Researcher: A histidine on a loop stands out beside the largely hydrophobic helices of this site, on a NUDIX hydrolase from Streptomyces. The binder is a 90-residue minibinder, and every swap is made in it.

The target sequence, possibly a single domain, is: MTDPDLSELAPLANVIAETLRTTPVRHGPGGAADLICQLTINTAAYMGSELPATPGLAGHMAEVDAERQRQLAKFGDQRHPDGTGLPIYRHSANRYRDHADRAAASGVLAWRDVLLEEVHEALAESDPAALRAELVQCAAVIHAWIHDLDGREAQR

The starting binder is: SEEERKRLEKELEEAEKKLAKIERRMERYAEELAELYDELDDNRDIMSEKEIKKIKKEIQAVYDKLIEVVLRMYLAFRKINAIRRELAAV

Backbone model:
Amino acid sequence: MTDPDLSELAPLANVIAETLRTTPVRHGPGGAADLICQLTINTAAYMGSELPATPGLAGHMAEVDAERQRQLAKFGDQRHPDGTGLPIYRHSANRYRDHADRAAASGVLAWRDVLLEEVHEALAESDPAALRAELVQCAAVIHAWIHDLDGREAQR
Amino acid sequence: SEEERKRLEKELEEAEKKLAKIERRMERYAEELAELYDELDDNRDIMSEKEIKKIKKEIQAVYDKLIEVVLRMYLAFRKINAIRRELAAV
Repeated sequence: MTDPDLSELAPLANVIAETLRTTPVRHGPGGAADLICQLTINTAAYMGSELPATPGLAGHMAEVDAERQRQLAKFGDQRHPDGTGLPIYRHSANRYRDHADRAAASGVLAWRDVLLEEVHEALAESDPAALRAELVQCAAVIHAWIHDLDGREAQR
Repeated sequence: SEEERKRLEKELEEAEKKLAKIERRMERYAEELAELYDELDDNRDIMSEKEIKKIKKEIQAVYDKLIEVVLRMYLAFRKINAIRRELAAV
């Protein structure tokens, strides 16, 4: 018997405890039927709420994790300064934003433009919390681009 | 590959069998809990304070076992879903 560390499932344990508290058990044979059903339903719903709601994102996250494992095996856990926040990066961010705005207005916006704008907004950040938020947005743009590519392959 | 698909199908069958065993155990604990509640409800007015404390302790023990087995059922669900996603990619 192998039991993973169940402490990581404390939120689910709370869902189960609440189900036990709120689901009546009827007197007599078969009285646990509603409880059994509700435990199964609430456990499945909990599992569904853990998965990303965005189409394709769960699969993309698995691929990214596989690549991160390869990088860790090759390079170890790397540490680097951010290298961000210089005034020149602010100027670059403004320029890429203006380019993307013009491309959008002309009906020729490309994924390249979207990604470059977002990357340069991240490069312009000197505050670690703001930088982190911009990097999350970069990752979201990359996911959306991959999702679009996957949609084209499905139509081949 | 065909070899990977066959291996994954075998893993899925084994995981589904394990889930079925866990589900039966969950059902048994839930039924035991219901029986303990019935015993308390049927006999409360003729039970001593000591007897009430004893049955409440038994109820708590089954309650704790039920929580644990449902957590294991969740883990079995996750494993089955992961295997199914791998099969869809093959």

Modeller: All structures and binding changes here are computed, not measured. That histidine is the target's His27, hydrogen-bonded to Asp38 and Asp42 on the binder's first helix. The binder's second helix lies along the hydrophobic surface.

Researcher: Would A30I disrupt binding to the target?

Modeller: Yes, predicted binding is severely disrupted. The binder's Ala30, on the first helix, rests against target Ile36. With isoleucine, no reliable bound arrangement emerges, which suggests there is little room here.

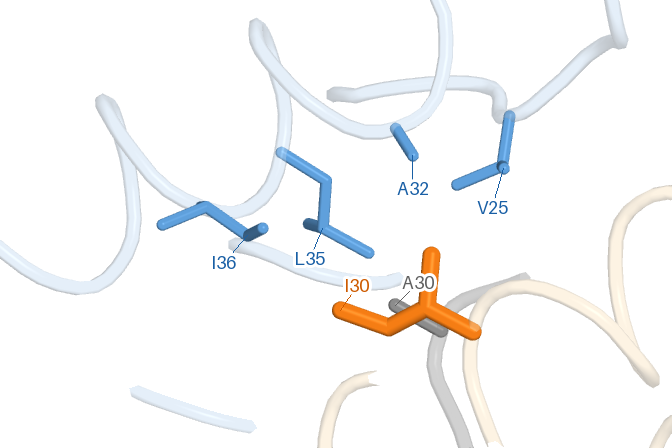
A30I beside target Val25, Ala32, Leu35 and Ile36, with the old side chain gray, the new one orange and target residues blue. Only one of the repeated predictions is pictured each time, with dashes for its possible hydrogen bonds; the text follows the consensus of the predictions, so the two can differ.

Researcher: What would you expect from A34D together with E68D?

Modeller: Expect much weaker binding. Binder Ala34 grazes target Val25 and Ala32, while Glu68, on the second helix, grazes target Leu6. The candidate has no dependable docking. A charge beside nonpolar groups at position 34 could be costly, but the swaps can't be separated.

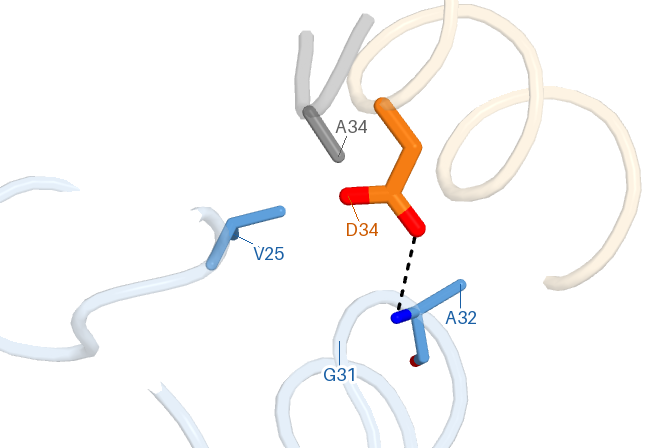
A34D with target Val25, Gly31 and Ala32.

Researcher: In which direction does A30V push binding?

Modeller: Sharply downward, in the prediction. Alanine's fit against target Ile36 gives way to an uncertain placement of the whole binder. Valine is smaller than isoleucine, yet even its branching seems too much.

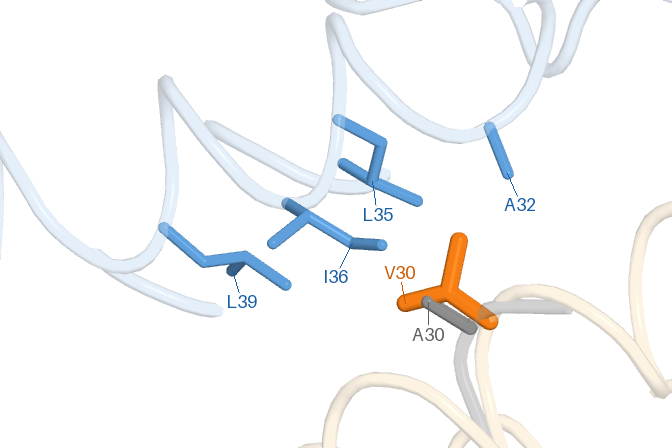
A30V with target Ala32, Leu35, Ile36 and Leu39.

Researcher: Say we engineer in A30L and Y63F. Gain, loss, or no real change?

Modeller: A large predicted loss, with no trustworthy complex. In the current lead, Ala30 meets target Ile36, and Tyr63, on the second helix, meets target Leu20. Crowding at position 30 would fit the earlier candidates, though removing the tyrosine hydroxyl may also matter.

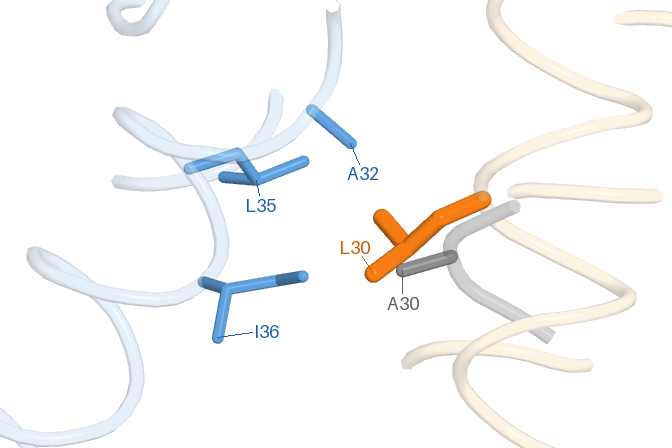
A30L with target Ala32, Leu35 and Ile36.

Researcher: Claim: the Y63D candidate and the current lead bind about equally. True or false?

Modeller: False; it is predicted to bind worse. Aspartate still touches target Leu20, but a carboxylate is probably a poor partner for leucine. Elsewhere, binder Ile67 gains target Ala13, while Met26 leaves target Leu39. The hydrogen bonds from binder Asp38 to the target's Gly28 backbone and from Asp42 to its His27 also disappear.

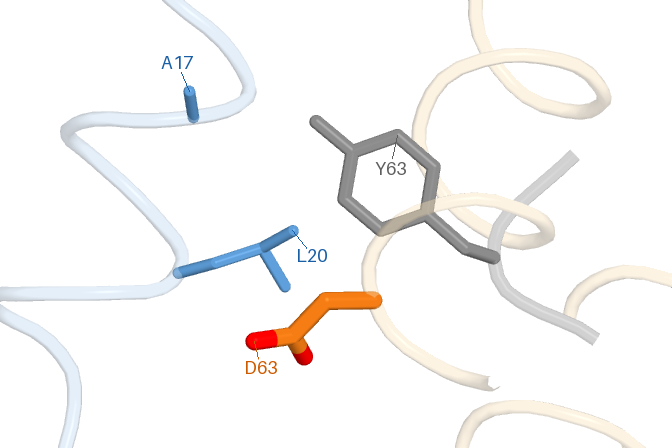
Y63D with target Ala17 and Leu20.

Researcher: Would A82E disrupt binding?

Modeller: No, modelled binding looks undisturbed. Position 82 lies late in the binder's second helix, and neither alanine nor glutamate keeps contact with the target. The starting design remains the current lead.

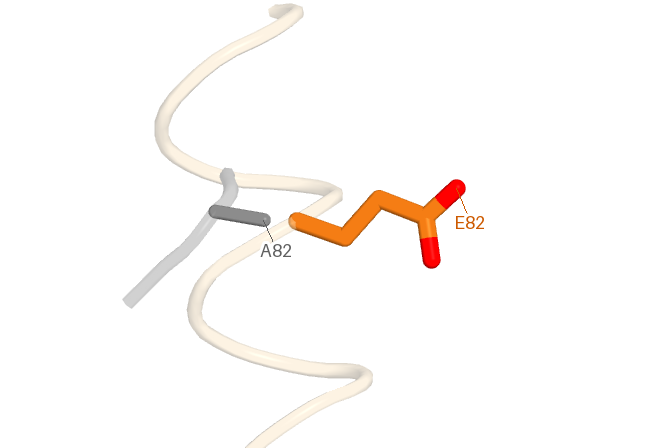
A82E, with no target residue close enough to draw.

Researcher: What would you expect if F77W were applied?

Modeller: Expect stronger binding, probably. Phe77, on the binder's second helix, lies against target Thr43 and Met47. Tryptophan keeps both and extends to Thr40 and Ala44, so its broader ring plausibly buries more of that helix face. Binder Val70 also picks up target Thr43, although Met26 loses target Leu39. This candidate becomes the current lead.

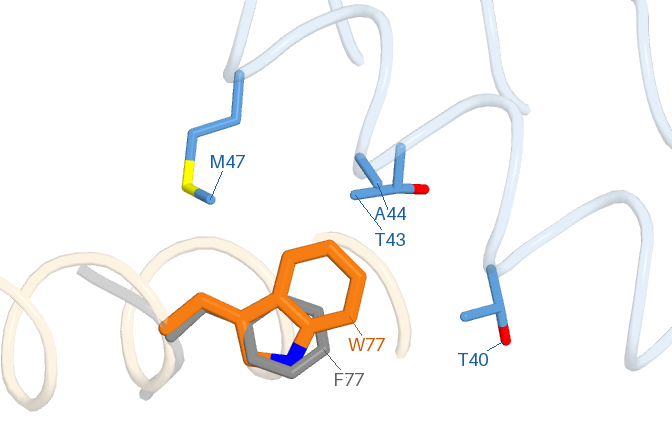
F77W with target Thr40, Thr43, Ala44 and Met47, the old binder laid onto the new pose.

Researcher: Which way does R72Y push binding?

Modeller: Nowhere; the prediction stays put. Binder Arg72 forms a salt bridge with target Asp3 in the starting design, but in the current lead it only brushes Asp3 and Leu6. Tyrosine settles against target Met1 and Pro4 instead. Contacts with this possibly mobile chain end bring no clear benefit, and the swap isn't kept.

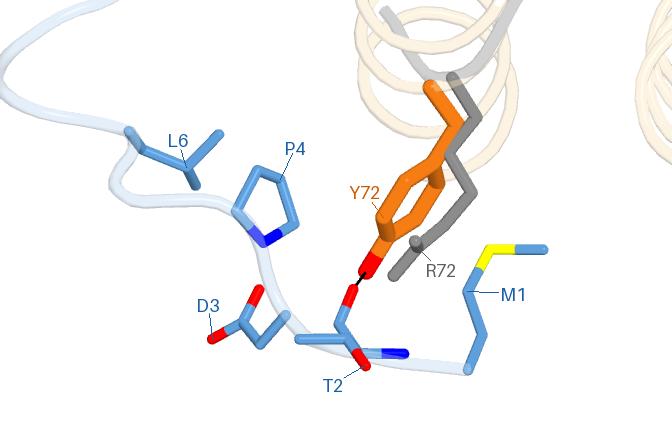
R72Y with target Met1, Thr2, Asp3, Pro4 and Leu6.

Researcher: Say we introduce D38T and V70R. Gain, loss, or no real change?

Modeller: A heavy loss, as computed. Binder Asp38 hydrogen-bonds to target His27 and the Gly28 backbone, and Val70 nestles among target Ile16, Leu39 and Thr43. The candidate finds no convincing position. Losing the carboxylate could loosen the hold on the loop, and arginine would put a long, charged chain into a mostly nonpolar pocket. Either or both could be responsible.

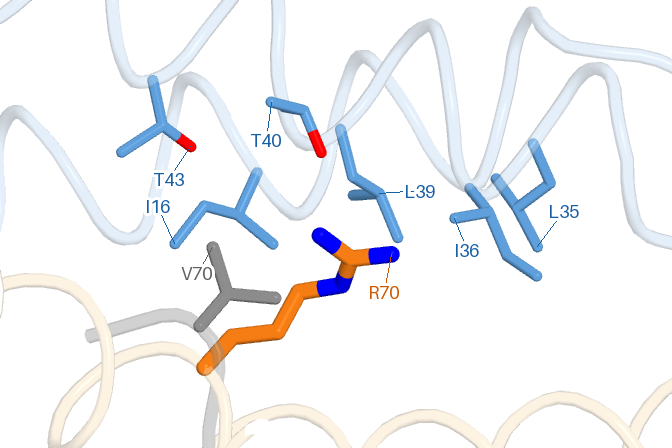
V70R with target Ile16, Leu35, Ile36, Leu39, Thr40 and Thr43, the candidate laid onto the earlier design's pose.

Researcher: Claim: L66F with L71E binds about as well as the current lead. True or false?

Modeller: False; predicted binding is far worse. Binder Leu66 sits against target Leu20 and Leu39, and Leu71 against target Leu6, Leu9, Leu12, Ala13 and Ile16. The candidate docks differently, with Phe66 on target Cys37, Thr40 and Ile41, and Glu71 without a lasting partner. That leucine-rich patch may reject a charge, but the added bulk at 66 could contribute too.

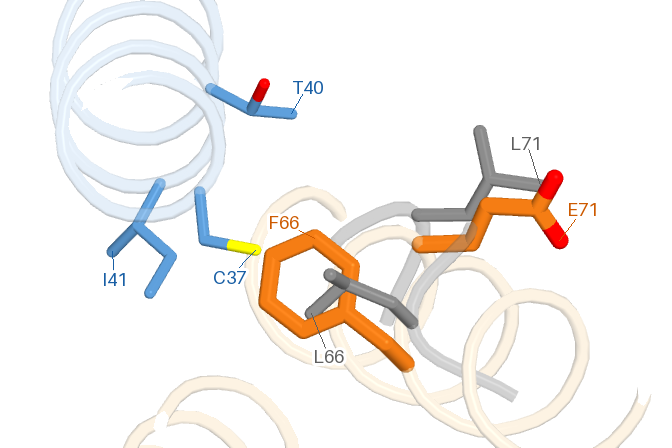
L66F and L71E with target Cys37, Thr40 and Ile41, the old binder laid onto the new pose.

Researcher: Would A82K disrupt binding?

Modeller: No, it looks about the same in the model. Lysine, like the binder's alanine, has no steady target partner, which may explain why either charge is tolerated here. The current lead keeps alanine.

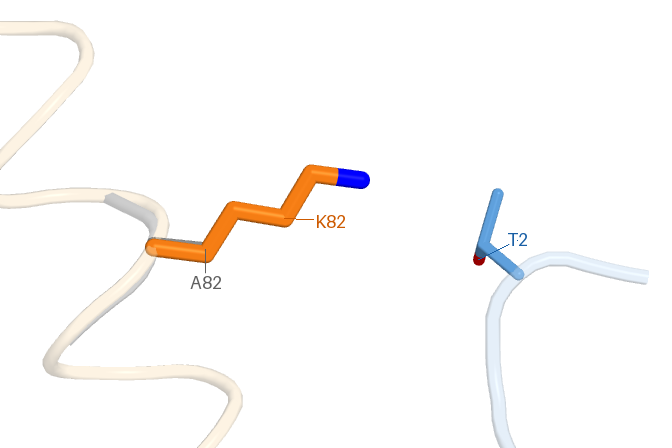
A82K with target Thr2, the old binder laid onto the new pose.

Researcher: What would you expect from Y74V plus R85G?

Modeller: Much weaker binding, likely. Binder Tyr74 spans target Leu9, Leu12, Thr43, Tyr46 and Met47, while Arg85 touches target Ala62. With both swaps, the bound arrangement is unresolved. Valine could hardly fill the ring's space, and glycine may weaken the end of the binder's helix, so neither takes sole blame.

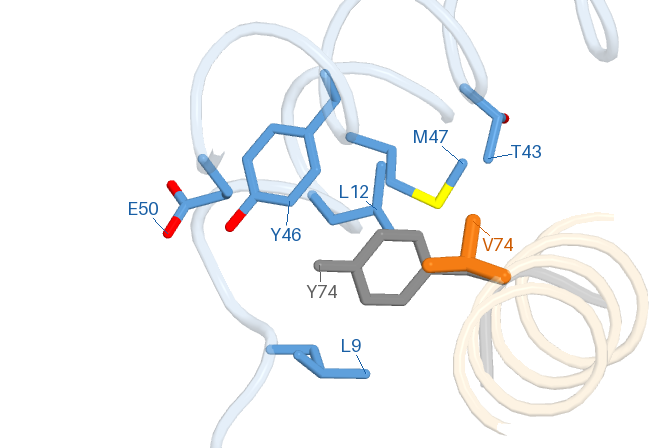
Y74V with target Leu9, Leu12, Thr43, Tyr46, Met47 and Glu50, the candidate laid onto the earlier design's pose.

Researcher: In which direction does I83L push binding?

Modeller: Neither way, by the prediction. This position near the end of the binder's second helix makes no persistent target contact with either side chain. Isoleucine stays.

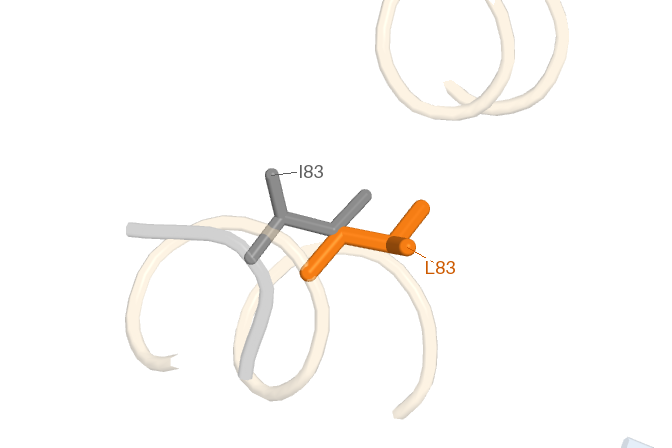
I83L, with no target residue close enough to draw.

Researcher: Say we engineer in M26F. Gain, loss, or no real change?

Modeller: A large computed loss. Met26, on the binder's first helix, only skims target Ile36 and Thr40, yet phenylalanine leaves no credible complex. Such light contacts don't explain that, though a rigid ring may not fit where flexible methionine does.

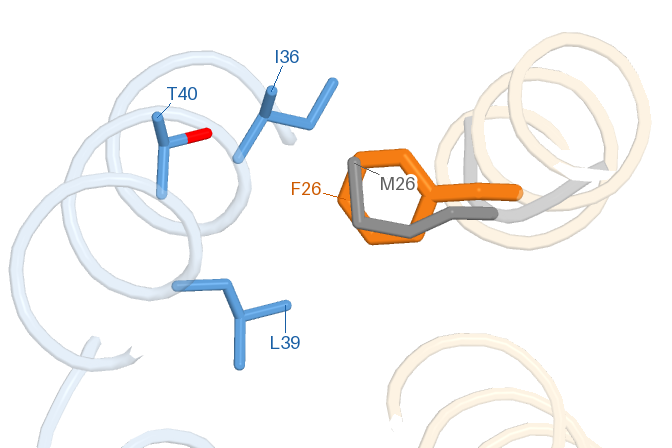
M26F with target Ile36, Leu39 and Thr40.

Researcher: Claim: Y63L with R72Y binds about as well as the current lead. True or false?

Modeller: False; it is predicted to bind better. Binder Leu63 keeps tyrosine's contact with target Leu20, and Tyr72 rests on target Pro4 and Leu6, replacing arginine's glancing contacts. Binder Met26 regains target Leu39 as Leu66 loses it, and Ile67 adds target Ala17. Since R72Y alone changes little, a compact nonpolar leucine may help the helix seat, but Y63L never appears alone and the gain could need both. Both swaps carry forward.

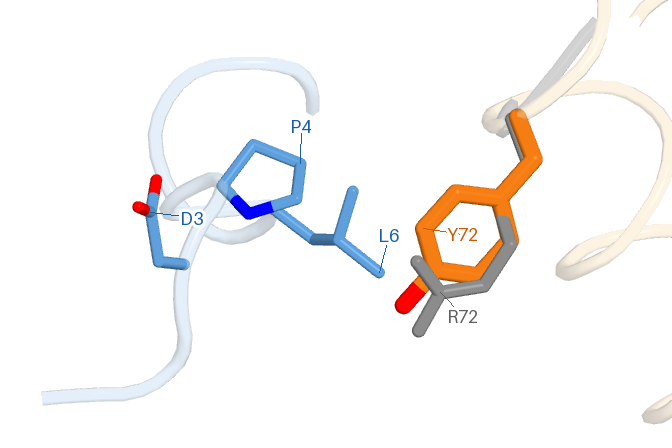
R72Y with target Asp3, Pro4 and Leu6.

Researcher: Which design is best overall?

Modeller: That candidate, combining Y63L, R72Y and F77W. It has a confidently modelled interface and is predicted to bind far better than the start.

Its sequence is: SEEERKRLEKELEEAEKKLAKIERRMERYAEELAELYDELDDNRDIMSEKEIKKIKKEIQAVLDKLIEVVLYMYLAWRKINAIRRELAAV

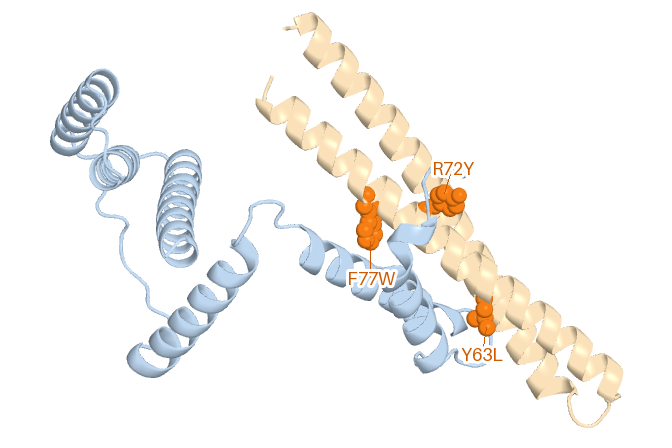
The final complex, with the target pale blue, the binder pale orange and side chains that differ from the start as orange spheres.

Researcher: What does this target want from a binder?

Modeller: The predictions favor a largely nonpolar second helix. Aliphatic side chains at binder positions 63, 66, 67, 70 and 71 cover the target from Leu6 to Leu20, along with Leu39. Tyr74 bridges the target's helices, and a broad tryptophan at 77 covers its Thr40 to Met47 stretch. Tyr72 is supported as a partner to Leu63, without a clear gain alone.

On the binder's first helix, they favor tiny Ala30 against target Ile36, flexible Met26, and keeping Asp38 and Asp42 at the target's His27 loop. They argue against bulk at 30, a phenylalanine at 26 and an aspartate at 63. Charges at 34, 70 or 71 and a smaller residue at 74 also look risky, though that evidence comes only from paired swaps. Positions 82 and 83 tolerate the swaps tried but offer no predicted gain.